# Minibinder variants against a pectinesterase inhibitor domain-containing protein

The target is a pectinesterase inhibitor domain-containing protein from the IRL clade.

Target sequence: MVDIIKSKANTTLNKINQLIKGKQEPNQKEALNSCAGRYKAILVADVPKSVAALKQGDPKFAEDGANDAAVEANTCENGFKGKSPLSDQNIAMHDVAAITAAIVKQLL

Starting binder sequence: MTIRERLVNVIRAHLIQVERVKGLPITKAFEKRMEAILKEYWKVFKRMSDEDVEFLIENLKELMEWKREDNQ

Predicted structure:
């Protein structure tokens, strides 16, 4: 379940880092830096929380980790105030994370 | 059948299994609730790429296998 979230977070963080190296308006660069921190949080906090919760047999905390990842993606997108270069990545992360949370809630 | 239909079928089978593990009969009311859940999931699955749907199917299979081994 969380492997897909981890994979998408790595891919998206790589794109964010590439965009940061290019020329960006100050407001976009600030939003890109925030997104980098959020996708890093998915990798270092949300995914490990879900993995640990599943190992303990506590699906509610696994659901929470997936929901947190979905929130991070939405927050990243909203930070661009309609001018996001990451909309495809943020939508894909949100969808995968949100459906993972919903399925975990029902099946575990 | 399409990849998304396969995903729905995998989830349906597991929802039924969860009900049976609780010792509950598969009632008409349960089936109606289950199909309503699957209809809501379908809206998301239609937006997802084929690659992501396949990855989700594989992740679900791994999760269910892990849960069986943990319970043994």
């Amino acid at each position: 379940m969380v492997d897909i979230i981890k994979s998408k977070a790595n891919t998206t963080l790589n794109k964010i880092n590439q965009l940061i190296k290019g020329k960006q308006e100050p407001n976009q660069k600030e939003a890109l830096n925030s997104c980098a921190g959020r996708y890093k949080a998915i990798l270092v906090a949300d995914v490990p929380k879900s993995v640990a919760a599943l190992k303990q047999g506590d699906p509610k905390f696994a659901e929470d980790g997936a929901n947190d990842a979905a929130v991070e993606a939405n927050t990243c997108e909203n930070g661009f105030k309609g001018k996001s270069p990451l909309s495809d990545q943020n939508i894909a992360m949100h969808d995968v994370a949100a459906i993972t949370a919903a399925i975990v809630k029902q099946l575990l | 059948m399409t990849i998304r239909e396969r995903l729905v079928n995998v989830i349906r089978a597991h929802l039924i299994q969860v009900e049976r593990v609780k010792g509950l009969p598969i009632t008409k009311a349960f089936e109606k609730r289950m199909e309503a859940i699957l209809k809501e999931y379908w809206k998301v699955f239609k937006r997802m790429s084929d690659e992501d749907v396949e990855f989700l199917i594989e992740n679900l299979k791994e999760l269910m296998e892990w849960k069986r081994e943990d319970n043994q």

Every structure and every effect on binding described here is computed, not measured.

## Trial 1: p.Leu60Val + p.Lys67His

By the model's reckoning, p.Leu60Val + p.Lys67His binds more strongly than the starting design, our first reference. In binder helix 3, Leu60 rests against target Met1, whereas the smaller valine only grazes target Ile103. Binder position 67 shifts from target Leu108 to Leu107, as does binder Leu63. Better packing around Leu107 may explain the gain, though neither mutation can take the credit alone. Both are carried forward.

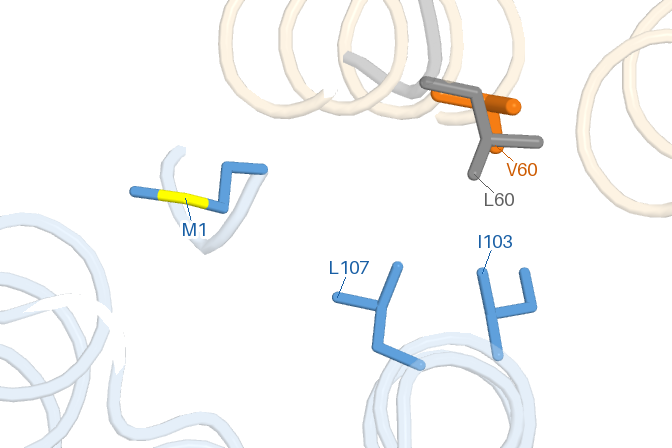
Binder p.Leu60Val, with the old side chain in gray, the new one in orange, and target Met1, Ile103 and Leu107 in blue. Only one of the repeated predictions is pictured each time, with dashes for its possible hydrogen bonds; the text follows the consensus of the predictions, so the two can differ.

## Trial 2: p.Met48Ile + p.Asn59His

With p.Met48Ile + p.Asn59His in place, predicted binding is weaker than for the reference. Binder loop position 48 makes only glancing contact either way. In helix 3, binder Asn59 hydrogen-bonds to the backbone of target Asp3 and Ile4; histidine keeps the contact with target Met1 but loses these bonds. Its ring may be unable to match the amide's geometry. Neither mutation is kept.

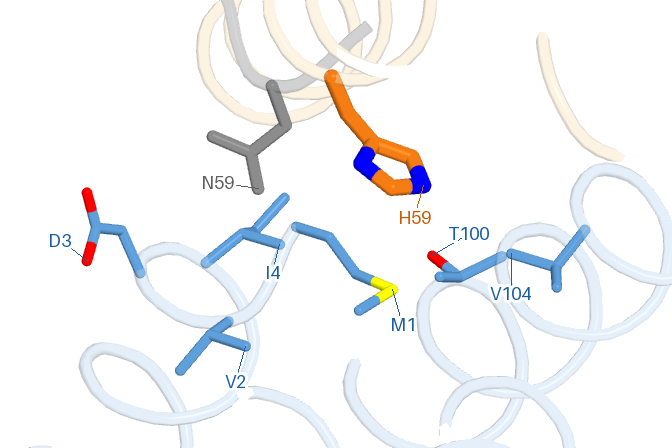
Binder p.Asn59His near target Met1, Asp3 and Ile4.

## Trial 3: p.Leu15Thr

Consider p.Leu15Thr: predicted affinity falls below that of the reference. In binder helix 1, threonine preserves the contact with target Gln106 and adds a hydrogen bond to it. However, binder Tyr41 loses its hydrogen bond to the target's Ala102 backbone and its packing against Ile103. The new bond apparently does not repay those losses, so leucine stays.

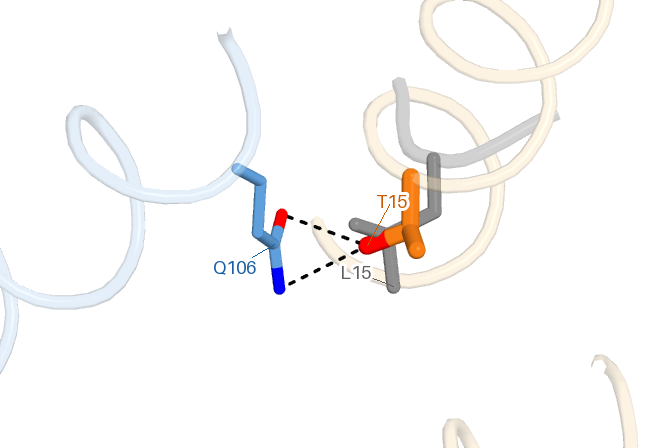
Binder p.Leu15Thr beside target Gln106.

## Trial 4: p.His14Phe

The model rates p.His14Phe a stronger binder than the reference. Histidine in binder helix 1 merely brushes target Ile103 and Leu107, while phenylalanine packs against both. A nonpolar ring plausibly covers these aliphatic side chains better than a polar imidazole does. Phe14 joins the reference.

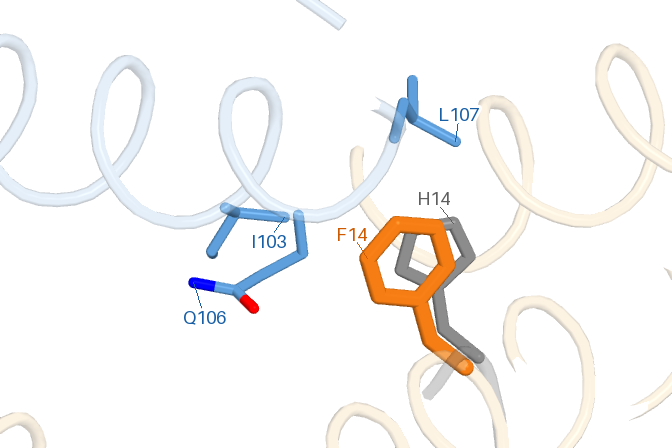
Binder p.His14Phe with target Ile103, Gln106 and Leu107.

## Trial 5: p.Phe14Glu + p.Ile37Gln

With p.Phe14Glu + p.Ile37Gln, the binder is predicted to engage the target far worse than the reference does. Glutamate still reaches target Leu107 but gives up Ile103, and in binder helix 2, glutamine loses a faint contact with target Gln106. Placing a charge against a hydrophobic patch is a likely cost, although the second mutation may contribute. Both are dropped.

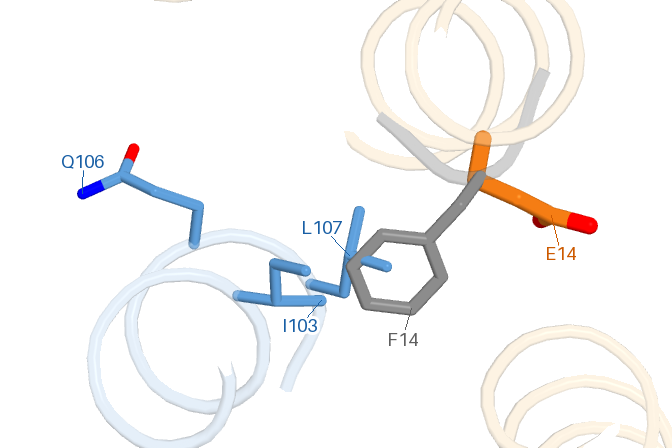
Binder p.Phe14Glu with target Ile103, Gln106 and Leu107.

## Trial 6: p.Ile11Trp + p.Asp52Ile

Take p.Ile11Trp + p.Asp52Ile: computed affinity is far lower, and the reference stands. Beforehand, binder Ile11 in helix 1 skims target Ile103, while binder Asp52 in helix 3 touches target Val96 and forms a salt bridge with target Lys8. The variant cannot be placed reliably on the target, so its contacts are unknown. Crowding by tryptophan and loss of the charge pair are both possible causes.

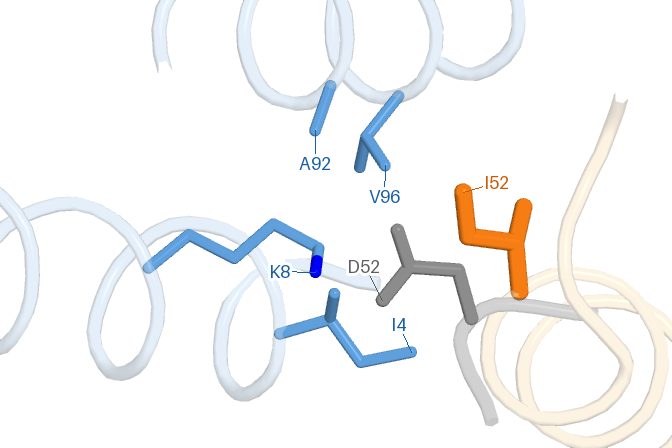
Binder p.Asp52Ile near target Ile4, Lys8, Ala92 and Val96.

## Trial 7: p.Leu15Gln + p.Arg47Glu

In the model, p.Leu15Gln + p.Arg47Glu is a much weaker binder than the reference. Glutamine still meets target Gln106, but the charge reversal in binder helix 2 removes the salt bridge to target Asp95, which glutamate would tend to repel. Binder Tyr41 also loses its bond to target Ala102 and its contact with Ile103. Either mutation could be costly, and neither is retained.

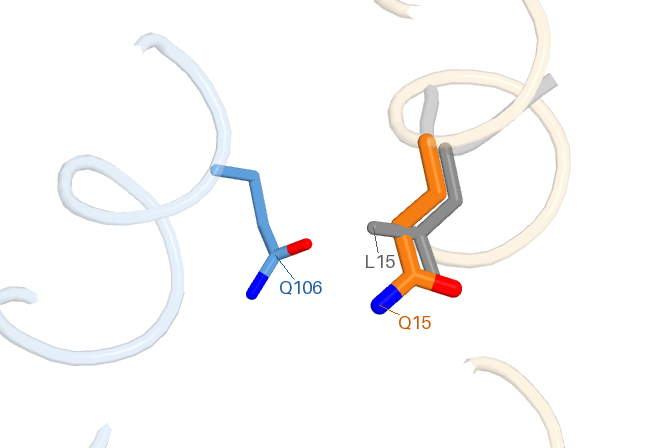
Binder p.Leu15Gln beside target Gln106.

## Trial 8: p.Phe55Met + p.Asp70Gln

With p.Phe55Met + p.Asp70Gln in place, modelled binding improves on the reference. In binder helix 3, methionine keeps the contacts with target Ile4 and Ser7 but leaves Asp3, and position 70 loses a marginal contact with target Gly57. Binder Leu56 moves from target Ile99 to Ile103. These changes do not clearly explain the gain. Both mutations enter the reference.

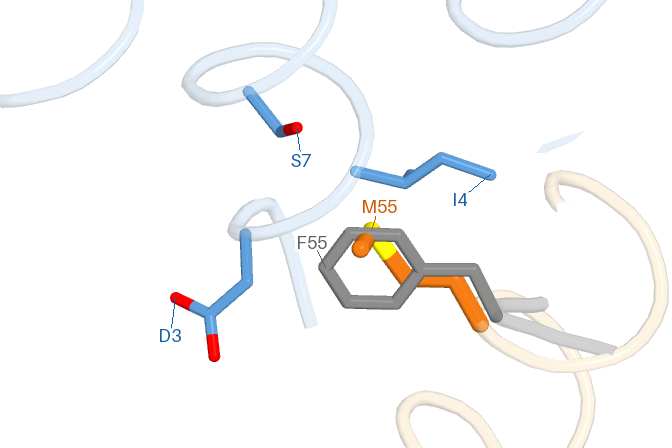
Binder p.Phe55Met with target Asp3, Ile4 and Ser7.

## Trial 9: p.Phe14Met

Consider p.Phe14Met, which lowers predicted affinity relative to the reference. Methionine reaches target Gln106 as well as Ile103 and Leu107, while binder Asn59 loses its bond to the target's Ile4 backbone. Wider contact need not mean a better fit: a flexible chain may cover this patch less effectively than a rigid ring. Phe14 stays.

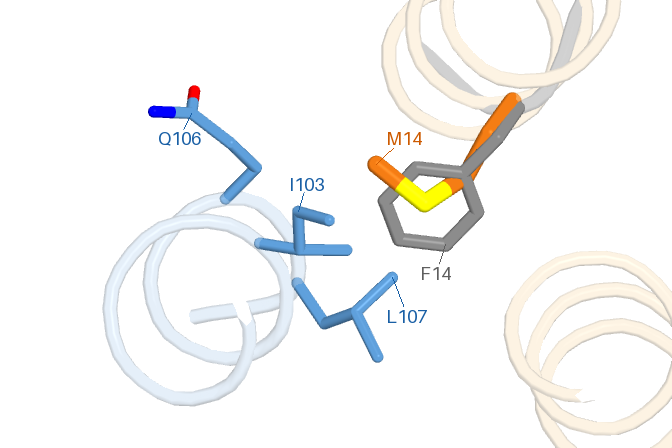
Binder p.Phe14Met with target Ile103, Gln106 and Leu107.

## Trial 10: p.Val60Tyr

By the model's estimate, p.Val60Tyr binds far more weakly than the reference. Valine lightly touches target Met1 and Ile103, whereas tyrosine presses against target Ile99 and Ile103. Binder Tyr41 loses Ile103 along with its hydrogen bonds to target Ala102 and Gln106, suggesting that the new ring crowds it out. Valine is kept.

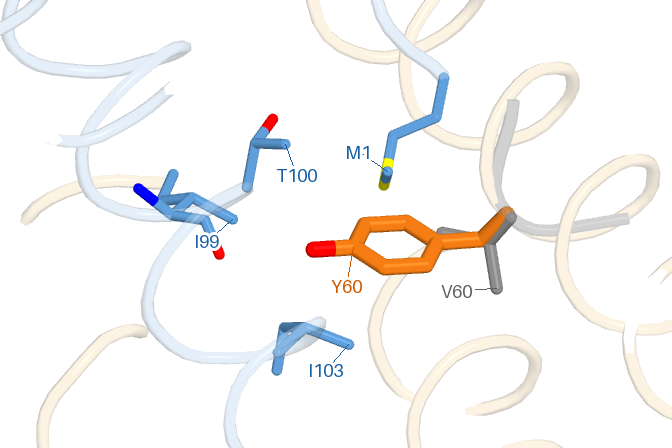
Binder p.Val60Tyr among target Met1, Ile99, Thr100 and Ile103.

## Trial 11: p.Met55Gln

With p.Met55Gln, the binder is expected to engage the target about as well as the reference does. Glutamine holds on to target Ile4 but not Ser7. Similar in length and flexibility to methionine, it suggests that this site tolerates polarity. The reference keeps Met55.

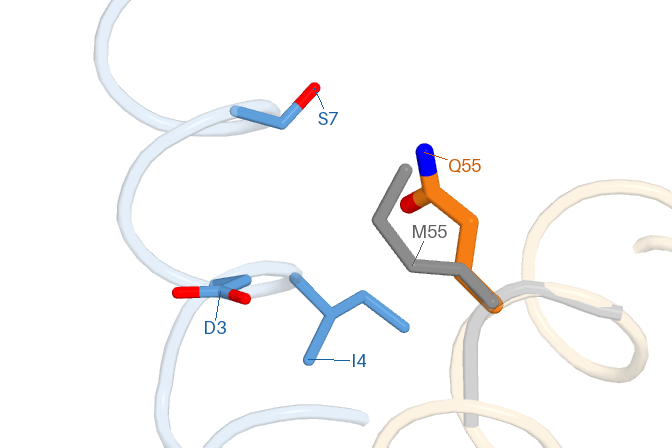
Binder p.Met55Gln with target Asp3, Ile4 and Ser7.

## Trial 12: p.Tyr41Leu

Take p.Tyr41Leu: predicted affinity drops relative to the reference. From binder helix 2, tyrosine lies across target Ile99, Ala102 and Ile103 and hydrogen-bonds to the Ala102 backbone and to Gln106. Leucine, shorter and without a hydroxyl, only grazes Ile99 and Ala102. Other binder residues pick up contacts nearby, but these seem not to compensate. Tyrosine remains.

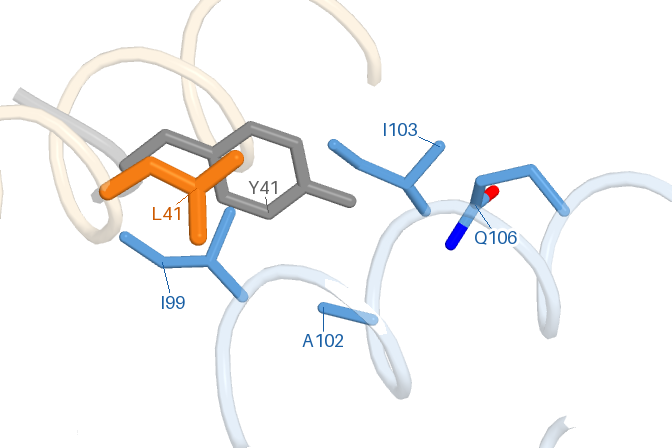
Binder p.Tyr41Leu with target Ile99, Ala102, Ile103 and Gln106.

## Trial 13: p.Met48Val + p.Leu63Tyr

The model judges p.Met48Val + p.Leu63Tyr a far weaker binder than the reference. Binder loop position 48 remains peripheral. In helix 3, binder Leu63 nestles among target Met1, Leu54 and Leu107; tyrosine keeps Leu54 but trades the others for target Ile103 and Val104. Binder Tyr41 loses packing and its bond to target Gln106. Excess bulk at 63 is a plausible cause, though not an isolated one. Both mutations are discarded.

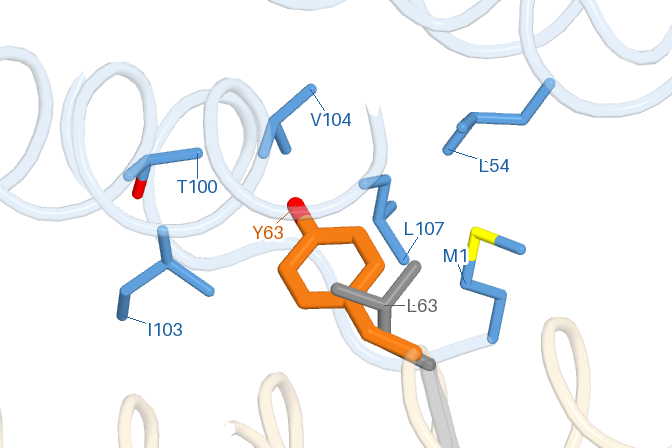
Binder p.Leu63Tyr among target Met1, Leu54, Ile103, Val104 and Leu107.

## Trial 14: p.Trp66Leu

With p.Trp66Leu in place, predicted binding is stronger than for the reference. In binder helix 3, leucine still packs against target Leu54, but loses tryptophan's bond to that residue's backbone and its contact with target Gly57. Binder Glu62 and Gln70 gain hydrogen bonds to the backbone of target Met1 and Leu54 respectively, and binder Phe14 reaches target Gln106. The smaller side chain may let the helix settle closer. Leu66 is carried forward.

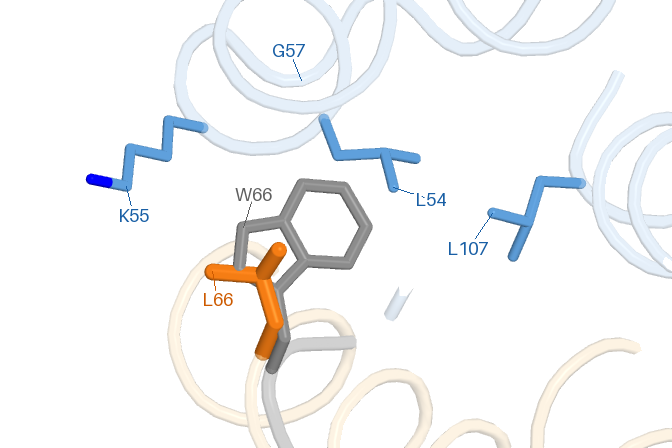
Binder p.Trp66Leu near target Leu54, Lys55, Gly57 and Leu107.

## Trial 15: p.Glu69Lys

Consider p.Glu69Lys: computed affinity is about level with the reference. Neither side chain at this position in binder helix 3 makes lasting contact with the target, which probably explains why even a charge reversal matters so little. Glu69 stays.

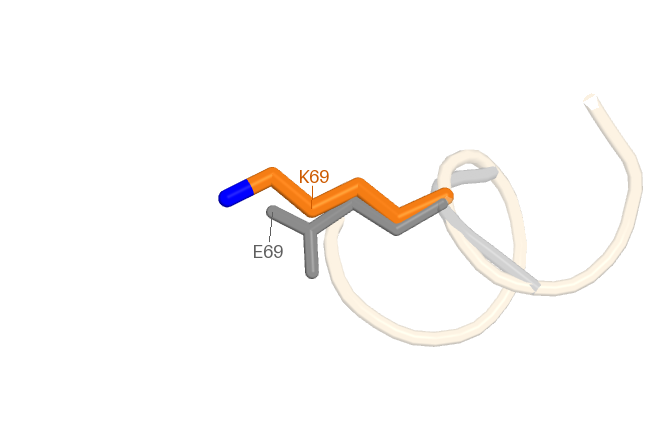
Binder p.Glu69Lys, with no target residue close enough to draw.

## Trial 16: p.Phe14Tyr + p.Phe45His

By the model's reckoning, p.Phe14Tyr + p.Phe45His binds more weakly than the reference. Tyrosine preserves the ring's contacts and adds a hydrogen bond to the target's Ile103 backbone. Histidine in binder helix 2 still meets target Ile99, while binder Leu56 loses target Ile103. Both mutations bring polar groups to a hydrophobic surface, where shedding water may cost more than the new bond returns. Neither is adopted.

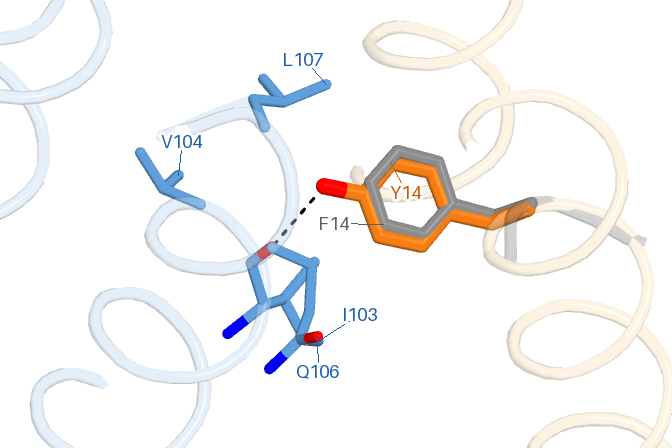
Binder p.Phe14Tyr with target Ile103, Val104, Gln106 and Leu107.

## Trial 17: p.Val60Ser

With p.Val60Ser, modelled binding roughly matches the reference. Valine now packs against target Ile103, whereas serine only skims it and target Met1. Binder Ile11 gains contact with Ile103, perhaps making up the difference. The reference keeps Val60.

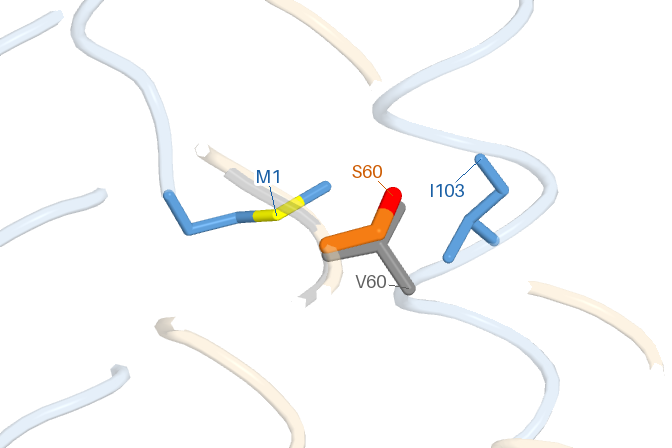
Binder p.Val60Ser near target Met1 and Ile103.

## The best design and what this target wants

The best design is the reference set in trial 14, p.His14Phe + p.Phe55Met + p.Leu60Val + p.Trp66Leu + p.Lys67His + p.Asp70Gln. It is predicted to bind far better than the start, with a confidently modelled interface.

Final binder sequence: MTIRERLVNVIRAFLIQVERVKGLPITKAFEKRMEAILKEYWKVFKRMSDEDVEMLIENVKELMELHREQNQ

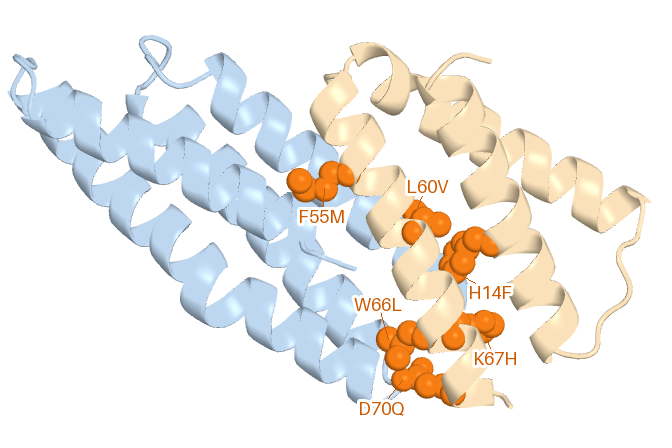
The final complex, with the target in pale blue, the binder in pale orange and side chains that differ from the start as orange spheres.

The predictions favor covering target Ile99, Ile103 and Leu107 with well-fitted, largely nonpolar side chains. The clearest cases are phenylalanine at binder position 14 and tyrosine at 41, which combines packing with hydrogen bonds. Leucine is preferred to threonine at binder position 15 and to tryptophan at 66. Binder position 60 accepts a small residue, valine or serine, and 55 accepts methionine or glutamine.

On the less certain evidence of paired mutations, the predictions also favor keeping binder Leu63 against target Met1, Leu54 and Leu107, binder Asn59 bonded to the target's N-terminal backbone, and binder Arg47 and Asp52 paired with target Asp95 and Lys8. They disfavor polar or charged residues at binder position 14, a bulky ring at 60 and probably at 63, and new contacts that come at the expense of those made by binder Tyr41.